Side-chain swaps in a minibinder for a Pseudomonas DUF4145 protein

The target is a DUF4145 domain-containing protein from Pseudomonas.

Target sequence: MKIDHWHSDYGDVDPELYPPRISRKAPDWLWNLPSDWWSLMREIYGALHANSRRLAVMGSRTVIDLYLTEAVGNGGSFKERLDRLVSSGQLAPDDRSTLNAALEAGNAAAHRGHTPNASDLSAVMDIVEHLLHKFVLKRRADSLQKNIPARNHK

Starting binder: MDLEAFRYAAILLAKGYSSLEALLETFEEFADTLSDDEIFEAFLAAFTYYEKHGAEEVLRRYGS

Folding the sequences together gives this model.
């Protein structure tokens, strides 16, 4: 009888010893994003399903930049733009610190060897989805308001 | 925005790299010379330009 069970023919890794890939469904409202934003988000979900956490967080960092540029313009630093979101009432103060943490995670992931753990990545995705959903809902509301106050145009 | 990183990223996108592959490659090319924010800014500009104008225009303007 062989004594080396650690070197058995059953070399499969137990899934419970190796954390599962992040399984996250793309929300239905994603279709209402601008097409370039939607395309990037689709790639991010693909990276999550492929367990490419570094890529997913780097992509999320890029999507947050798209959001900030649309919401408050591209003037000023990232932190100054977050401050403008808070002071205008578009972002709760608690969400500011959470969003800043997501961007720091994205910057850290850009360096080789910095891969976020599954819990932090899940938090980043929750933040991104929250921001994008607010953007979609605001555009829907603006569209409804435009149609309602629309008048004869000369 | 760093124009060399912009051109590098735009050409990758035009050559058919996915957005995340192009982002990663751009980081690996410029991480020693640019800050993270500079690379993200250049990539975002390249991504936006590519999405608006398409691969043929990118290659015509930046690929020669």
């Amino acid at each position: 009888m062989k004594i080396d069970h650690w070197h058995s023919d059953y070399g499969d890794v137990d899934p419970e010893l190796y954390p599962p890939r992040i399984s996250r469904k793309a929300p239905d409202w994603l279709w209402n994003l601008p097409s370039d934003w939607w395309s990037l988000m689709r790639e991010i979900y693909g990276a999550l399903h492929a367990n490419s956490r570094r890529l997913a967080v780097m992509g999320s960092r890029t999507v947050i930049d798209l959001y900030l540029t649309e919401a408050v313009g591209n003037g000023g630093s990232f932190k100054e733009r977050l401050d403008r979101l808070v002071s205008s009432g578009q972002l709760a103060p608690d969400d500011r610190s959470t969003l800043n943490a997501a961007l720091e995670a994205g910057n850290a992931a850009a360096h080789r060897g910095h891969t976020p753990n599954a819990s932090d990545l899940s938090a980043v995705m929750d933040i991104v989805e929250h921001l994008l959903h607010k953007f979609v809902l605001k555009r829907r509301a603006d569209s409804l308001q435009k149609n309602i106050p629309a008048r004869n145009h000369k | 925005m760093d124009l060399e990183a912009f051109r590098y990223a735009a050409i990758l996108l035009a050559k058919g790299y996915s957005s995340l592959e192009a982002l990663l490659e751009t980081f690996e090319e410029f991480a020693d010379t640019l800050s993270d924010d500079e690379i993200f800014e250049a990539f975002l500009a390249a991504f936006t330009y590519y999405e608006k104008h398409g691969a043929e225009e990118v290659l015509r303007r930046y690929g020669s």

All the structures and outcomes here are computed predictions about the interface, and none has been measured.

Q: What is the best estimate for F40Q in the binder's third helix: does it strengthen, weaken or preserve binding?

A: It preserves binding, by this estimate. F40 packs against the target's M58, R61 and A110. Glutamine keeps R61 and trades the others for hydrogen bonds to the target's T62 and D65. Elsewhere, binder D37 bonds to the backbone of target F78 and binder L44 reaches target T62, while binder D36 loses its hydrogen bond to target H111. The gains and losses seem to cancel, and the starting design remains the parent, the best so far and the base for the next swap.

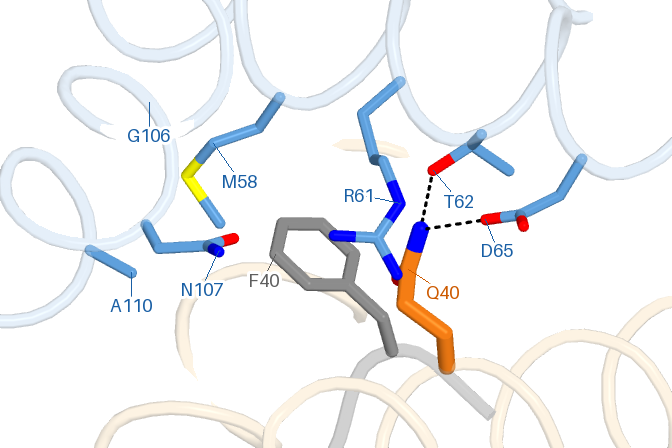
F40Q near target M58, R61, T62, D65 and A110, with the old side chain gray, the new one orange and target residues blue. These views use one predicted model apiece and draw its polar contacts as dashes; the description keeps to bonds found in a majority of the models.

Q: Does E51W, farther along that helix, reduce the binder's predicted hold on the target?

A: No, the predicted hold becomes far firmer. E51 rests against the target's D36, an awkward pairing of negative charges. Tryptophan keeps that contact and spreads its broad ring over the target's S35 and S39 too. It probably helps both by covering more surface and by removing the repulsion, though this swap cannot separate those effects. The variant becomes the parent.

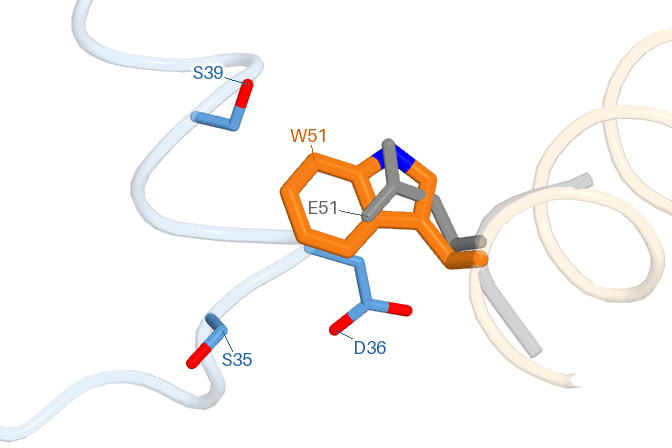
E51W beside target S35, D36 and S39.

Q: Is L20T, in the binder's second helix, predicted to strengthen or weaken binding?

A: It is predicted to weaken it. L20 lies against the target's E43, I44 and L55, and its backbone hydrogen-bonds to E43. Threonine keeps the backbone bond and adds another bond to E43, but no longer reaches I44. A short polar side chain appears to be a poor exchange for leucine in this largely greasy spot, so L20 stays.

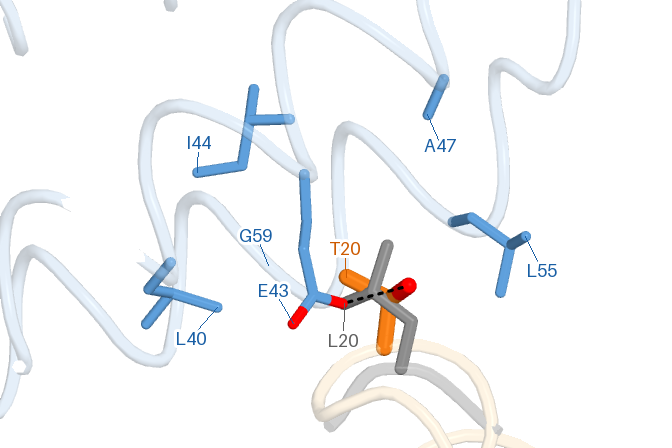
L20T among target L40, E43, I44, A47, L55 and G59.

Q: Does E28Q, also in the second helix, weaken predicted binding?

A: No, binding looks unaffected in the model. Glutamate and glutamine both just graze the target's R54. With so little contact, the negative charge was probably contributing little. The parent keeps E28.

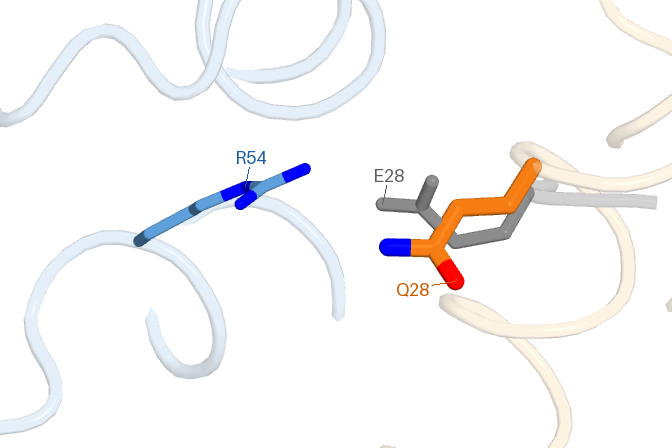
E28Q next to target R54.

Q: Would the neighboring swap F27H be expected to strengthen, weaken or preserve binding?

A: It is expected to preserve it. F27 sits against the target's M58 and A110. Histidine keeps both, reaches the target's H111 and hydrogen-bonds to the backbone of A110, while binder F40 picks up contact with M58. The new bond may only compensate for placing a more polar ring on a nonpolar patch. The swap is not kept.

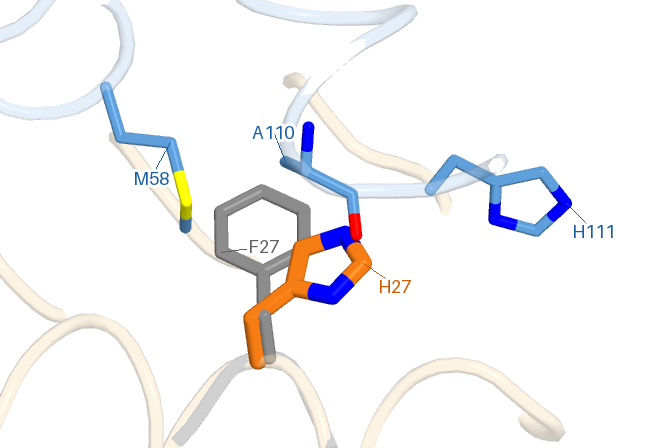
F27H with target M58, A110 and H111.

Q: Does D37V, in the third helix, loosen the modelled hold on the target?

A: Yes, the modelled hold is greatly reduced. D37 forms a salt bridge with the target's R61, which uncharged valine cannot do. The variant has no reliably predicted placement on the target, so its contacts are unknown, but the missing charge pair is a plausible cause. D37 stays.

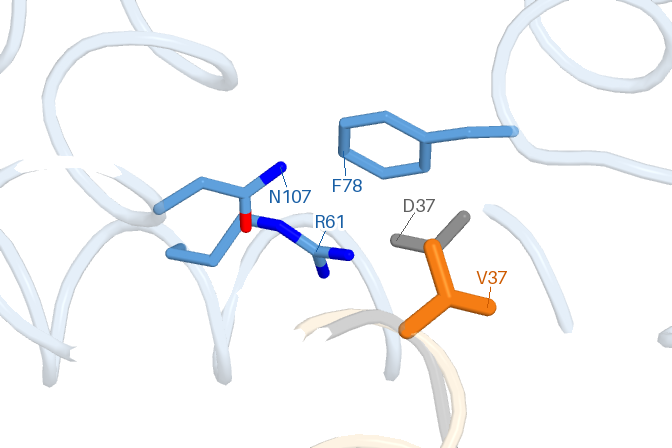
D37V, laid onto the parent's pose, with target R61, F78 and N107.

Q: Next door, is D36E predicted to strengthen or weaken binding?

A: Neither; predicted binding stays about the same. Binder D36 touches the target's N107 and H111 and hydrogen-bonds to H111. The longer glutamate retains only the N107 contact. Losing the bond to H111 evidently costs little, and the parent is unchanged.

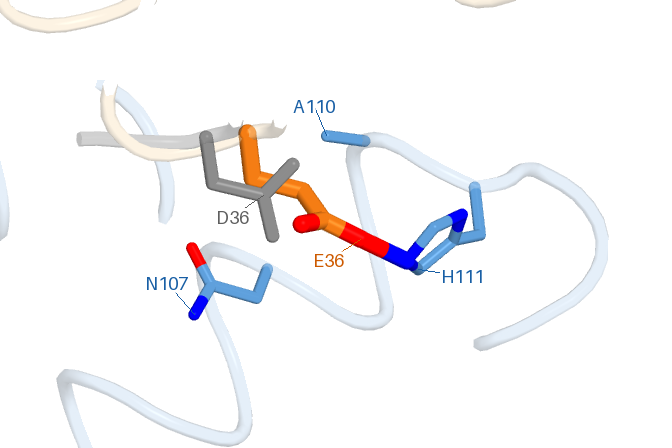
D36E near target N107, A110 and H111.

Q: Does L20I weaken binding in the model?

A: Yes, it does. Isoleucine keeps the backbone bond to the target's E43 and the packing on E43 and L55, but exchanges I44 for G59. Binder L24 also loses target L55 and binder F27 loses target M58, although binder F47 gains target L66. Isoleucine is as large and greasy as leucine but branches closer to the backbone, so shape seems to matter here. Leucine is retained.

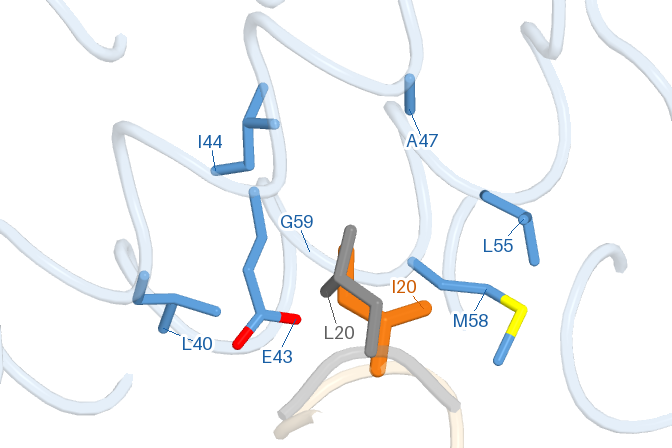
L20I among target L40, E43, I44, L55, M58 and G59.

Q: What is the estimate for D37L: stronger, weaker or similar binding?

A: Much weaker, by this estimate. Leucine branches at the same point as aspartate but has no charge to pair with the target's R61. As with valine, the prediction cannot settle on how the binder sits. Similar shape apparently cannot stand in for the salt bridge, and the swap is dropped.

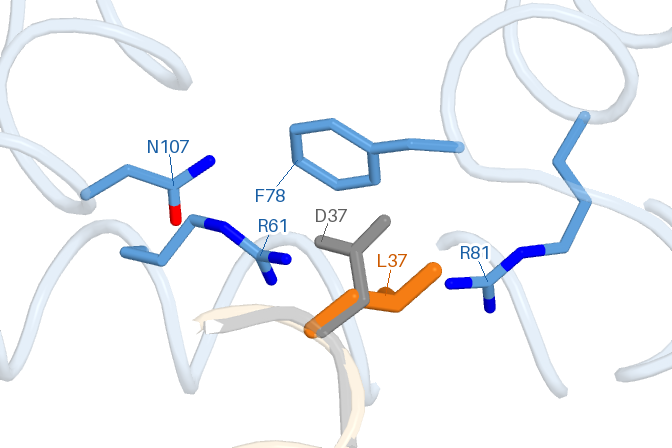
D37L, laid onto the parent's pose, with target R61, F78, R81 and N107.

Q: Does L20F reduce how well the binder is predicted to hold on?

A: Yes, the predicted hold is much reduced. Phenylalanine keeps leucine's contacts with the target's E43, I44 and L55, including the backbone bond, and adds L40 and G59. The contacts alone do not explain the drop. The rigid ring may be too bulky for the space, a reminder that touching more residues need not mean fitting better. L20 stays.

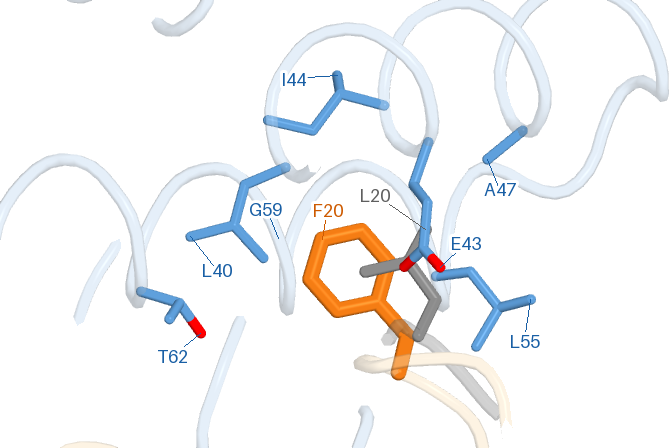
L20F among target L40, E43, I44, L55, G59 and T62.

Q: Is the D36Q variant predicted to bind more strongly or more weakly?

A: Neither; its predicted binding is about the same. Glutamine still touches the target's N107 and H111, but its hydrogen bonding moves from H111 to the side chain and backbone of N107. Binder position 36 seems to need neither a negative charge nor a particular bonding partner. The parent keeps its aspartate.

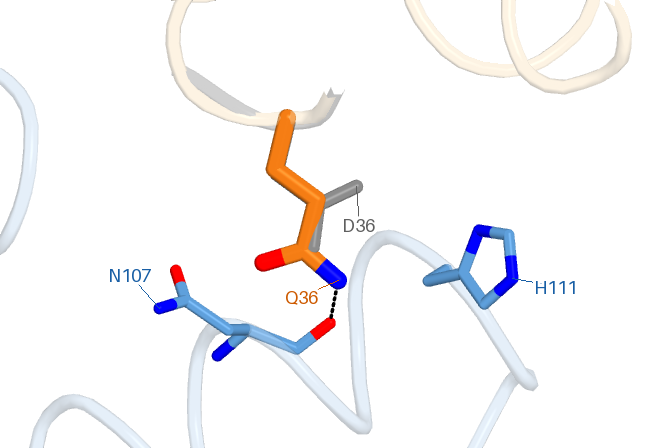
D36Q beside target N107 and H111.

Q: Does D37K weaken predicted binding?

A: Yes, severely. Lysine puts a positive charge where aspartate paired with the target's positive R61, and ends up merely brushing the target's S77. Repulsion may contribute, but valine and leucine also fare badly, so the simplest shared explanation is the lost salt bridge. D37 is kept.

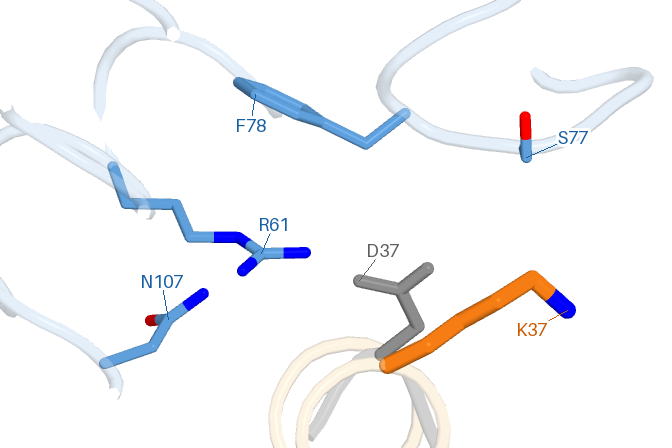
D37K with target R61, S77, F78 and N107.

Q: Is F27W estimated to strengthen, weaken or preserve binding?

A: It preserves binding, by this estimate. Tryptophan covers the target's M58 and A110, as phenylalanine does, and extends to H111. Binder F40 gains contact with M58, but binder D36 loses both its packing and its hydrogen bond with H111. The position seems to accept rings of different sizes without favoring any, so F27 remains.

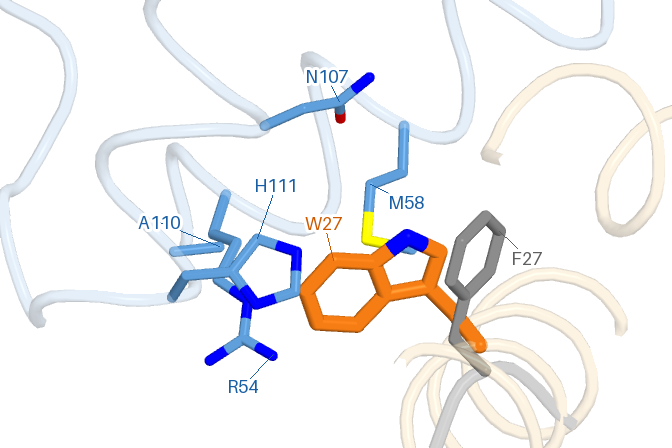
F27W near target R54, M58, N107, A110 and H111.

Q: Does L20V lessen the computed hold on the target?

A: Yes, the computed hold is reduced. Valine keeps the backbone bond to the target's E43 and still meets L55, but loses the packing on E43 and I44. Binder F47 gains target L66, without making up the difference. Valine is probably too short, and like threonine and isoleucine it has an early branch that suits helices less well. The parent keeps L20.

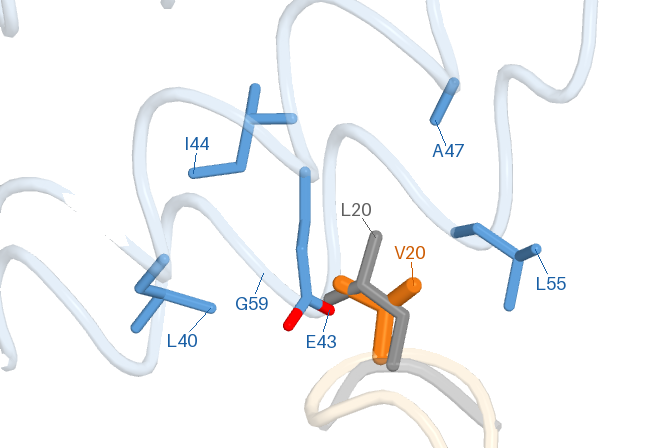
L20V among target L40, E43, I44, A47, L55 and G59.

Q: Is A31L, in the loop between the binder's second and third helices, predicted to strengthen or weaken binding?

A: It is predicted to weaken it greatly. A31 makes only glancing contact with the target's H111, and with leucine there the model finds no trustworthy arrangement of the complex. The larger side chain might crowd the target or disturb the binder's own loop, but there are no contacts to tell us. Alanine stays.

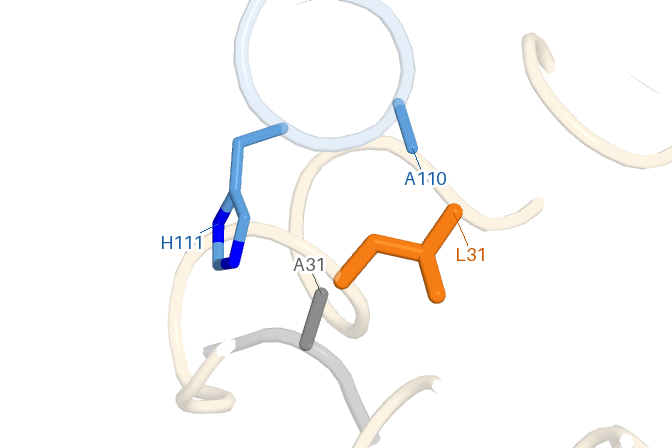
A31L, with target A110 and H111.

Q: Does L44V, in the third helix, weaken binding in the model?

A: No, it strengthens predicted binding. Binder L44 packs against the target's D65 and L66. Valine keeps only D65, and binder F47 now reaches L66. The smaller side chain may let the helix settle more comfortably. That F47 contact also appears with L20I and L20V, however, so it does not guarantee a gain. This variant becomes the parent, carrying E51W and L44V.

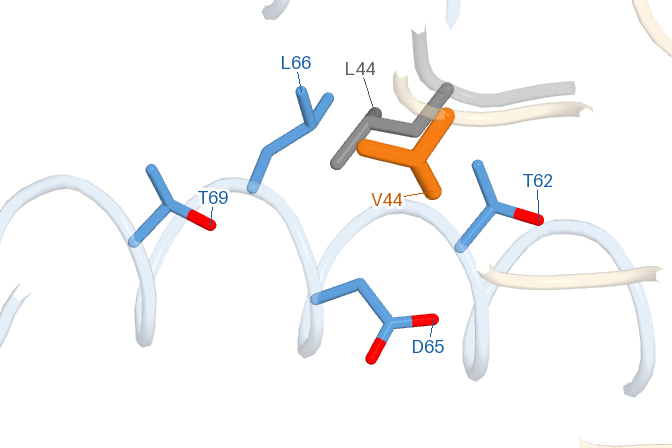
L44V near target T62, D65, L66 and T69.

Q: On this new parent, is L20T expected to strengthen, weaken or preserve binding?

A: It is expected to weaken it, as before. Here L20 lies against the target's L40, E43 and L55. Threonine again keeps the backbone bond and adds a hydrogen bond to E43, this time giving up L40. In both backgrounds, the polar gain seems too small to pay for the lost nonpolar packing. L20 is retained.

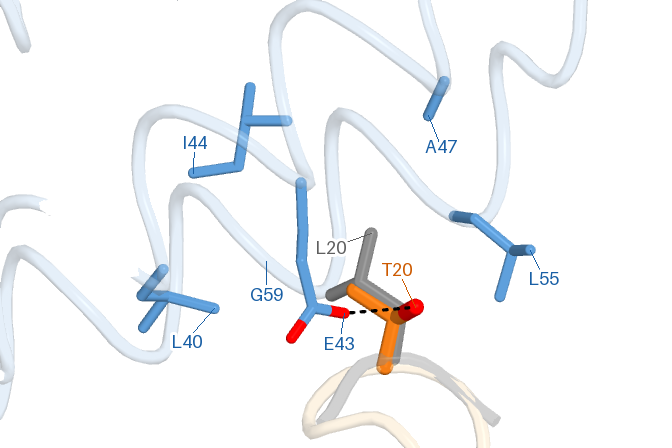
L20T in the V44 background, among target L40, E43, I44, A47, L55 and G59.

Q: Does S18K, in the loop before the second helix, reduce the predicted hold?

A: No, the predicted hold is essentially unaffected. S18 hydrogen-bonds to the target's E43 in the starting design but only skims it in this parent. Lysine skims it too, forming no salt bridge despite the opposite charge. Binder L20 regains target I44, to no clear benefit, and the swap is not kept.

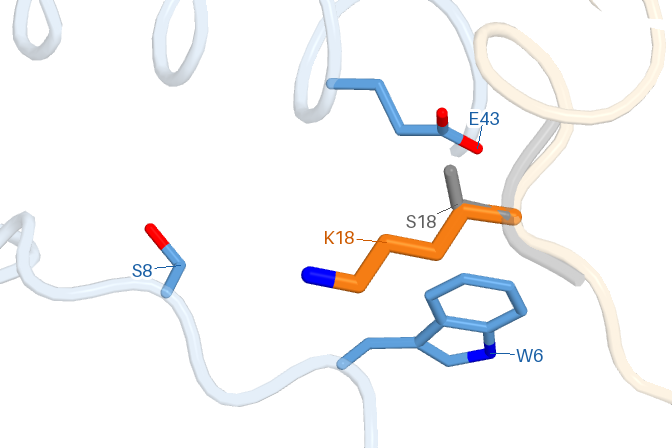
S18K with target W6, S8 and E43.

Q: Is T48K, in the third helix, predicted to strengthen or weaken binding?

A: Neither; predicted binding stays about the same. T48 hardly reaches the target's L66, whereas lysine's long chain lies against it, and binder F40 gains contact with target N107. This extra packing seems to be worth little, so the parent keeps T48.

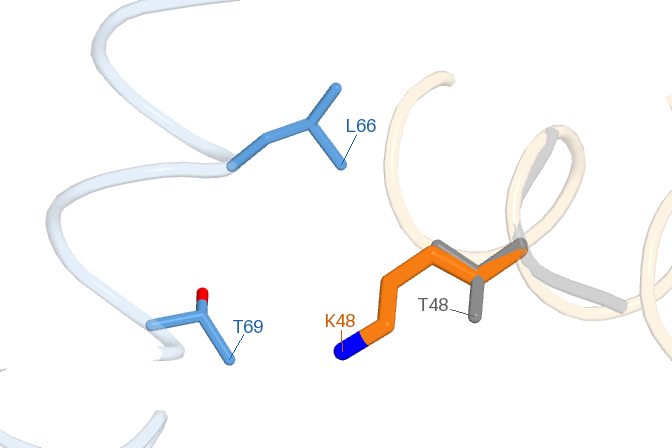
T48K beside target L66 and T69.

The best design overall carries E51W and L44V. Its predicted binding is far better than that of the starting design, and its interface is modelled with confidence.

Final binder: MDLEAFRYAAILLAKGYSSLEALLETFEEFADTLSDDEIFEAFVAAFTYYWKHGAEEVLRRYGS

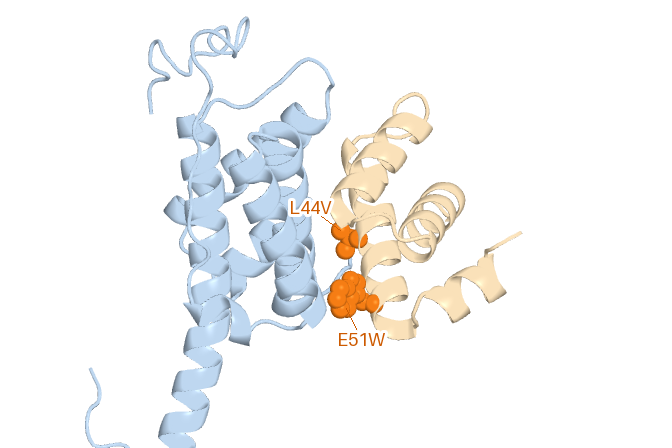
The final complex, with the target pale blue, the binder pale orange and the changed side chains, V44 and W51, as orange spheres.

What does this target want from a binder? The predictions favor an acidic side chain at binder position 37, where aspartate pairs with target R61, and leucine at position 20, fitted against target L40, E43 and L55. They favor a broad, uncharged ring at 51, covering target S35, D36 and S39, and the smaller valine over leucine at 44, beside target D65.

Around these, binder L23, L24, F27, F40, F43 and F47 form a nonpolar face over target L40, L55, M58, T62, L66 and A110, while binder S19 hydrogen-bonds to target E43. Of this group, only positions 27 and 40 are varied: 27 accepts other aromatic rings, and 40 accepts glutamine. Binder position 36 tolerates other polar side chains, and the swaps at 18, 28 and 48 make little predicted difference.

The predictions argue against greasy or positive side chains at binder position 37, shorter, early-branching or bulkier replacements for L20, leucine in place of the small A31, and glutamate at 51 facing target D36. They favor well-matched shape and charge over simply adding contacts.